The starting design is a nanobody set against a CRP/FNR family transcriptional regulator, an anaerobic regulatory protein from Alteromonadales.

Target: MSLDINKVVIKTSLTSCFGSHFKEVEGANAFIDELAEDAEEVSFAQGEYVFREKDAPEYVYIPESGSLMLERSTASGSRQVFAFLFTGNLAGLSENVSYSFSAKALTNCVVIRISRKLMQDIFDKYPAVAKRYHDVTGHILSLILDQLFIMGQKSAHQRLAHFLLDMEHRLGRGTHRFLLPMSRQDIADYLGMSLETASRGFSKLKKDGLISIESNYQITVTDSEKLISYAD

Starting nanobody: QVQLVESGGGLVQAGGTLKLSCAASGSIFIMSQMAWYRQAPGKQRELVASIIGGYFINYADSVKGRFTISKDNAENTLYLRMNSLKPEDTAVYYCKATRLSGFTLDEYWGQGTQVTVSS

Numbering runs sequentially along each chain, without an antibody scheme. All structures and binding effects here are inferred by computation, not observed.

The nanobody's CDR3 lies across the target helix bearing His139, Ile140, Leu143 and Ile144, and reaches the target's Leu70, Asn89 and Asp166. CDR2 rests farther along that helix, around Asp146 and Ile150, while CDR1 meets the target's His162, Leu165 and Ile228. Each variant is built on the incumbent, the best design so far, and compared with it.

## Variant 1: Phe29Leu + Arg99Lys

The binder's Phe29 has no steady target contact. Arg99 forms a salt bridge with the target's Asp166, and both packs against and hydrogen-bonds to His169.

The pair brings a predicted gain and becomes the incumbent. Leu29 stays out of contact. Lys99 keeps the bridge and packing but loses the hydrogen bond, and sits near the target's like-charged Arg170. The binder's Met31 now reaches His169, and Ser101 bonds to Arg170. Neighbours may be settling better, but neither swap can be credited alone.

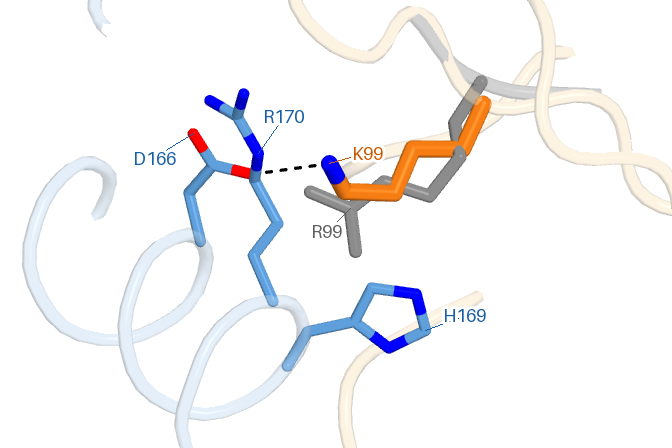
Arg99Lys beside Asp166, His169 and Arg170, with the old side chain gray, the new one orange and target residues blue. Dashes in these pictures mark polar contacts in a single prediction; the text counts only contacts that most of the models share.

## Variant 2: Gly102Glu + Phe103Gly

In CDR3, Gly102 grazes the target's Phe84, Leu85 and Arg170, while Phe103 packs against Leu70, Phe82 and Ala83.

The predicted loss is large, and the variant cannot be placed with confidence. Removing an aromatic ring from a hydrophobic patch could be costly, as could putting a charge where only glycine stood.

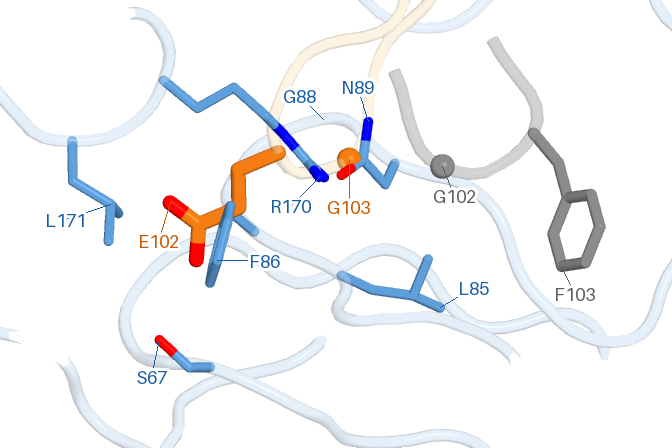
Gly102Glu + Phe103Gly laid onto the earlier pose, near the target's Leu85, Asn89 and Arg170.

## Variant 3: Gln33Asn + Thr104Gln

The binder's Gln33 hydrogen-bonds to the target's His139 and touches Leu143. Thr104 bonds to Asn89 and touches Cys17.

Predicted binding is about the same, so the incumbent stays. Asn33 keeps Leu143 and bonds to Asp146 instead, while Gln104 only packs against Asn89. These polar contacts look negotiable, though opposing effects could be cancelling.

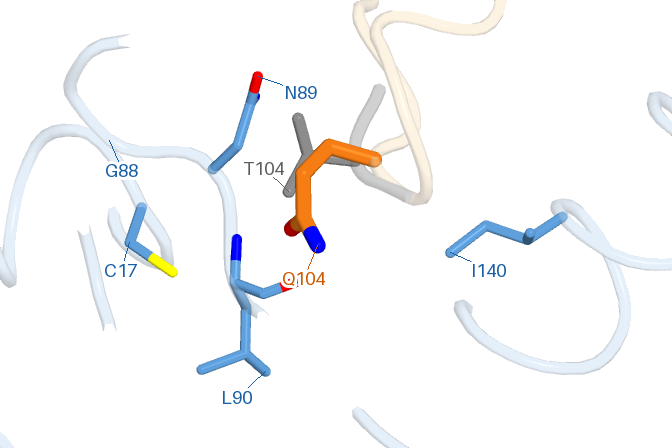
Thr104Gln near the target's Cys17, Gly88 and Asn89.

## Variant 4: Ile52Met

Ile52, in CDR2, rests on the target's Asp146 and Ile150.

This swap gives a predicted gain and is carried forward. Met52 keeps both contacts and adds Leu143 and Gln147. Its longer, unbranched side chain probably follows the helix surface better than isoleucine can.

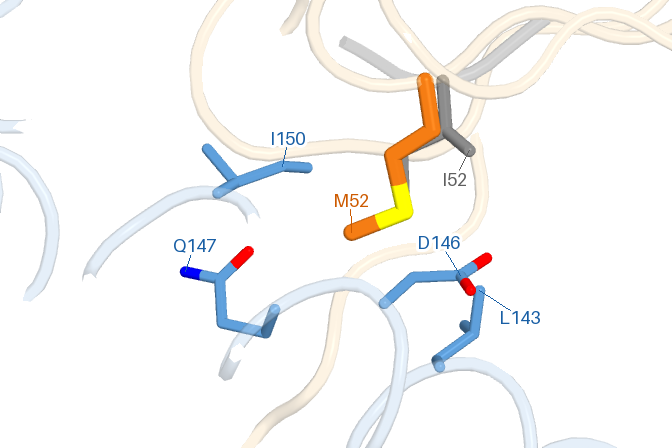
Ile52Met against the target's Leu143, Asp146, Gln147 and Ile150.

## Variant 5: Thr98Phe + Asp106Glu

The binder's Thr98 packs against the target's His139 and Leu143, and Asp106 only brushes His169.

Together they yield a predicted gain, and both join the incumbent. Phe98 packs on His139 alone, while Glu106 hydrogen-bonds to His169 as the binder's Tyr108 gives up that role. A broader ring against one histidine and a longer reach to the other could each help; their shares are unknown.

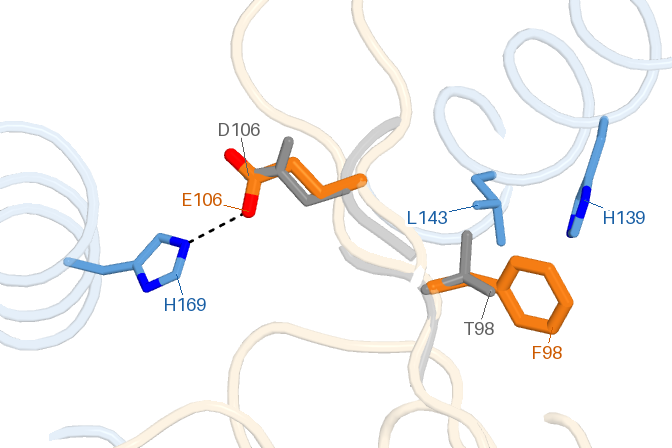
Thr98Phe + Asp106Glu with the target's His139, Leu143 and His169.

## Variant 6: Leu100Ile

Leu100, in CDR3, sits on the target's Ile140, Leu143 and Ile144.

The prediction hardly moves, and leucine stays. Ile100 lets go of Ile144 but holds the other two, suggesting that this hydrophobic patch tolerates a different shape of similar bulk.

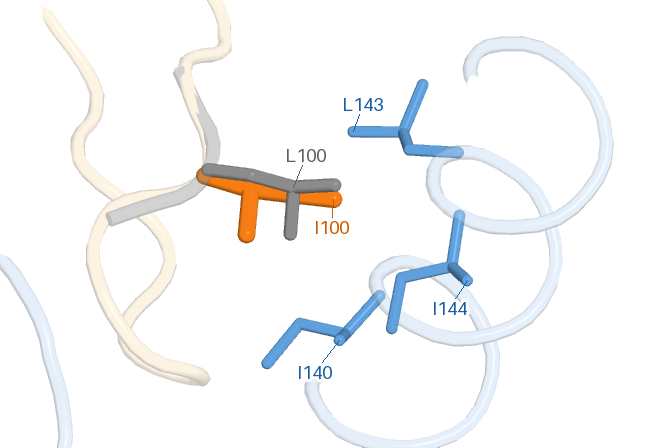
Leu100Ile over the target's Ile140, Leu143 and Ile144.

## Variant 7: Ser101Asn

The binder's Ser101 hydrogen-bonds through its backbone to the target's Asn89 and leans on Arg170.

No clear gain or loss is predicted, leaving the incumbent in place. Asn101 keeps the backbone bond and adds bonds to Asn89 and Arg170. However, the binder's Thr104 loses its bond to Asn89 and Phe103 slips off Ile144, so the changes may simply balance.

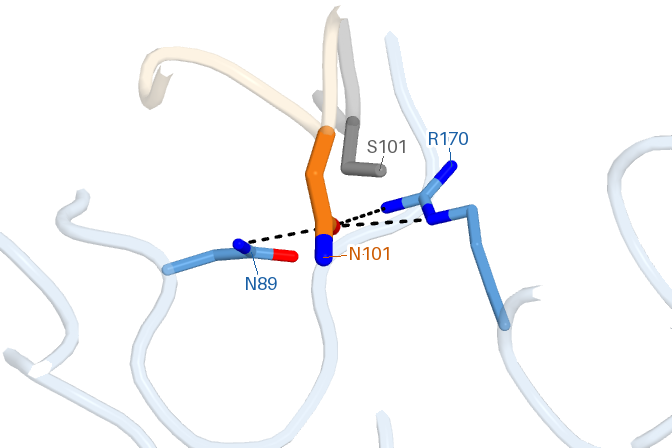
Ser101Asn beside the target's Asn89 and Arg170.

## Variant 8: Gly53Ala + Thr104Ile

Gly53, in CDR2, skims the target's Ile150, and Thr104, in CDR3, hydrogen-bonds to Asn89.

Here the result is a predicted loss. Ile104 packs against Cys17, Gly88 and Asn89 without that bond, though variants 3 and 7 also lost it at no net cost. Ala53 makes a backbone bond to the target's Asp146, while neighbouring Met52 loses Gln147 and Ile150. A shifted CDR2 is a plausible cause, but neither swap is tested alone.

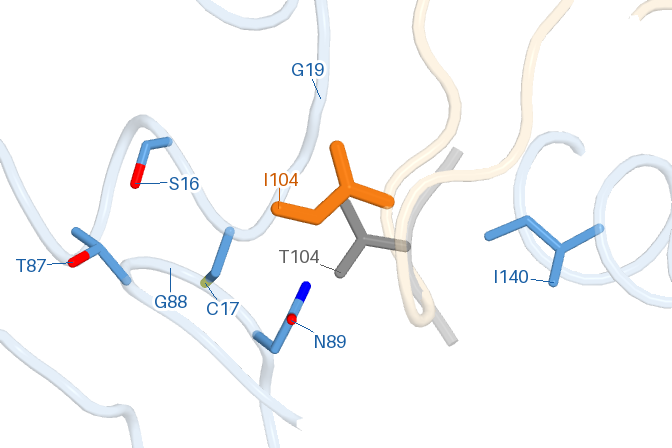
Thr104Ile near the target's Cys17, Gly88 and Asn89.

## Variant 9: Ile28Asn

Ile28, in CDR1, makes only glancing contact with the target's His169.

A predicted loss follows. Asn28 hydrogen-bonds to the backbone of the target's Leu165 and packs against Leu165 and Ile228, but the binder's Met31 comes away from Leu165, Asp166 and His169. The new contacts apparently do not repay the displaced methionine.

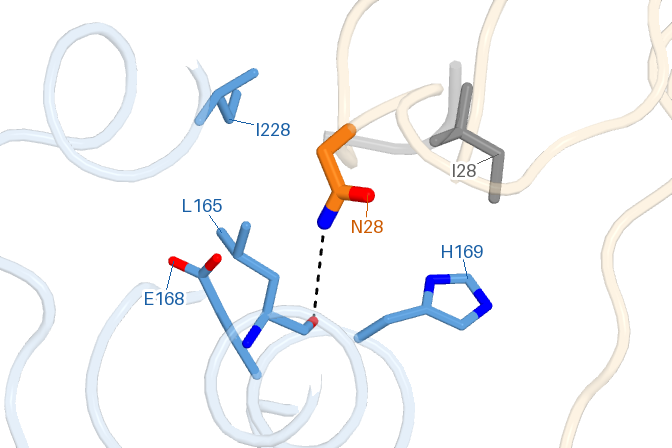
Ile28Asn among the target's Leu165, Glu168, His169 and Ile228.

## Variant 10: Phe103Leu

The binder's Phe103 now lies against the target's Leu70 and Ile144.

The swap registers as a predicted loss. Leu103 touches only Leu70, and the binder's Gln33 and Leu105 lose hydrogen bonds to the target's His139 and His21. Since variant 7 shed the Ile144 contact without net cost, the ring's overall bulk may matter more than that one contact.

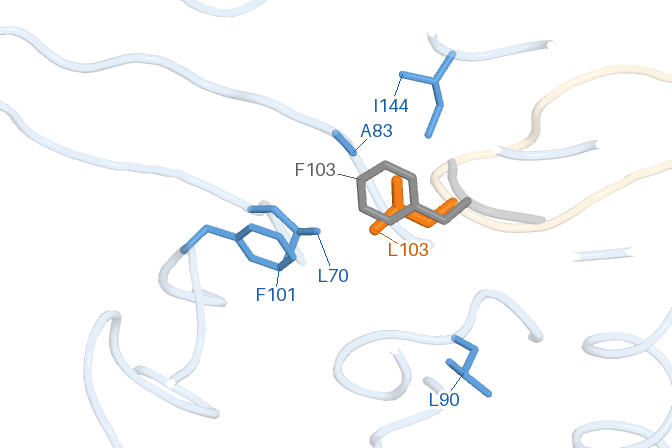
Phe103Leu near the target's Leu70, Ala83 and Ile144.

## Variant 11: Ser27Gly + Ile30Val

Both CDR1 residues pack against the target's Ile228, and Ile30 also covers Ala231 and Asp232.

Trimming them produces a predicted loss. Gly27 scarcely reaches Ile228, and Val30 has no steady contact. The binder's Ile28 moves onto His162, Leu165 and Asp166, while Met31 loses Leu165, Asp166 and His169. The original side chains may hold the loop in register.

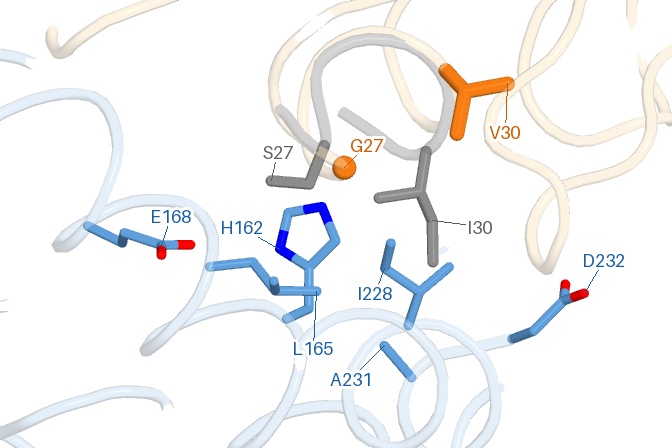
Ser27Gly + Ile30Val near the target's Leu165, Ile228, Ala231 and Asp232.

## Variant 12: Leu100Gly + Ser101Ala

The binder's Leu100 covers the target's Ile140, Leu143 and Ile144, while Ser101 engages Asn89 and Arg170.

This pair suffers a large predicted loss. Gly100 only grazes Leu143, and Ala101 hardly meets either former partner. Uncovering the hydrophobic patch is a likely cost, though added loop flexibility and the missing backbone bond to Asn89 may contribute.

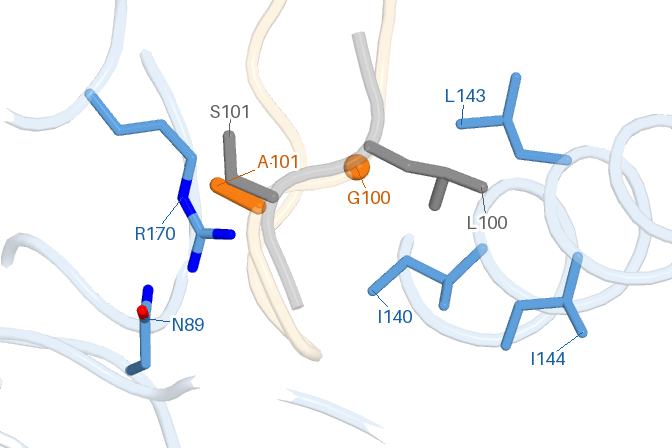
Leu100Gly + Ser101Ala with the target's Asn89, Ile140, Leu143, Ile144 and Arg170.

## Variant 13: Leu100Pro + Phe103Val

These CDR3 residues share the target's Ile144, with Leu100 also on Ile140 and Leu143, and Phe103 on Leu70.

The outcome is a large predicted loss, with no reliable pose to inspect. Proline may distort the loop, and valine offers far less surface than phenylalanine, so hydrophobic character alone seems insufficient.

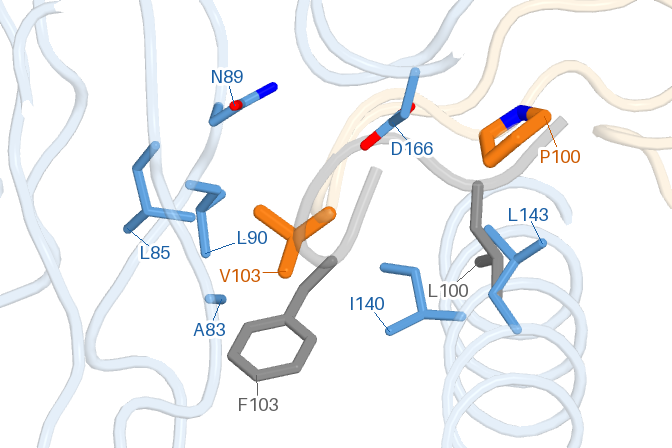
Leu100Pro + Phe103Val near the target's Ala83, Leu85, Ile140 and Leu143.

## Variant 14: Ile30Leu + Phe98Thr

The binder's Ile30 sits on the target's Ile228, Ala231 and Asp232, and Phe98 on His139.

A large loss is predicted. Leu30 moves to His162, Leu165, Asp166 and His169, and the binder's Met31 loses the first three. Thr98 only brushes His139 and Leu143. Earlier incumbents carried threonine here, which points toward the rearranged CDR1, although the reversion may also cost something.

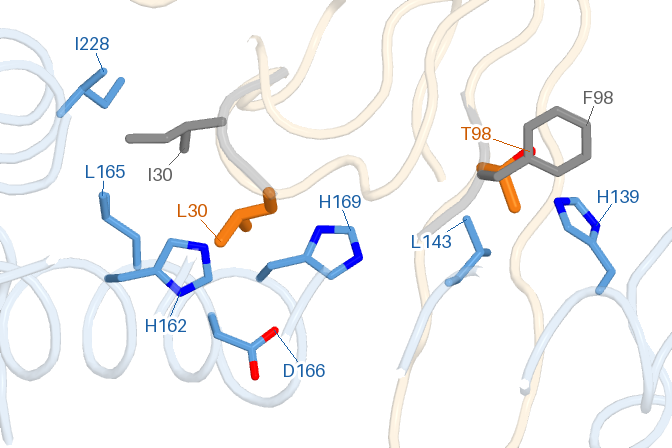
Ile30Leu + Phe98Thr with the target's His139, His162, Leu165, His169 and Ile228.

## What the predictions favor

The best design is variant 5, carrying Phe29Leu + Ile52Met + Thr98Phe + Arg99Lys + Asp106Glu. It shows a large predicted gain over the start, with a confidently modelled interface.

Final nanobody: QVQLVESGGGLVQAGGTLKLSCAASGSILIMSQMAWYRQAPGKQRELVASIMGGYFINYADSVKGRFTISKDNAENTLYLRMNSLKPEDTAVYYCKAFKLSGFTLEEYWGQGTQVTVSS

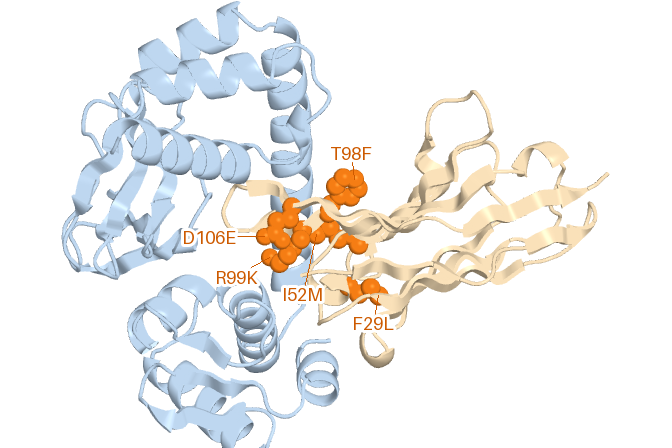
The final complex, target pale blue and binder pale orange, with side chains that differ from the start as orange spheres.

The predictions favor broad hydrophobic cover of the target helix from His139 to Ile150: leucine or isoleucine at binder position 100, and methionine at 52, the only gain isolated to one swap. They also favor phenylalanine at 103 against the target's Leu70, and a CDR1 that seats Ile30 on Ile228 and Met31 around Leu165.

The best design also sets the binder's Phe98 on the target's His139, Lys99 by Asp166 and Glu106 by His169, though each arrived in a pair. Binder positions 33, 101 and 104 appear to accept other polar residues. The predictions argue against shrinking 100 or 103, crowding Gly53 or Gly102 (each changed only in a pair), and gaining contacts that displace Met31 or Met52.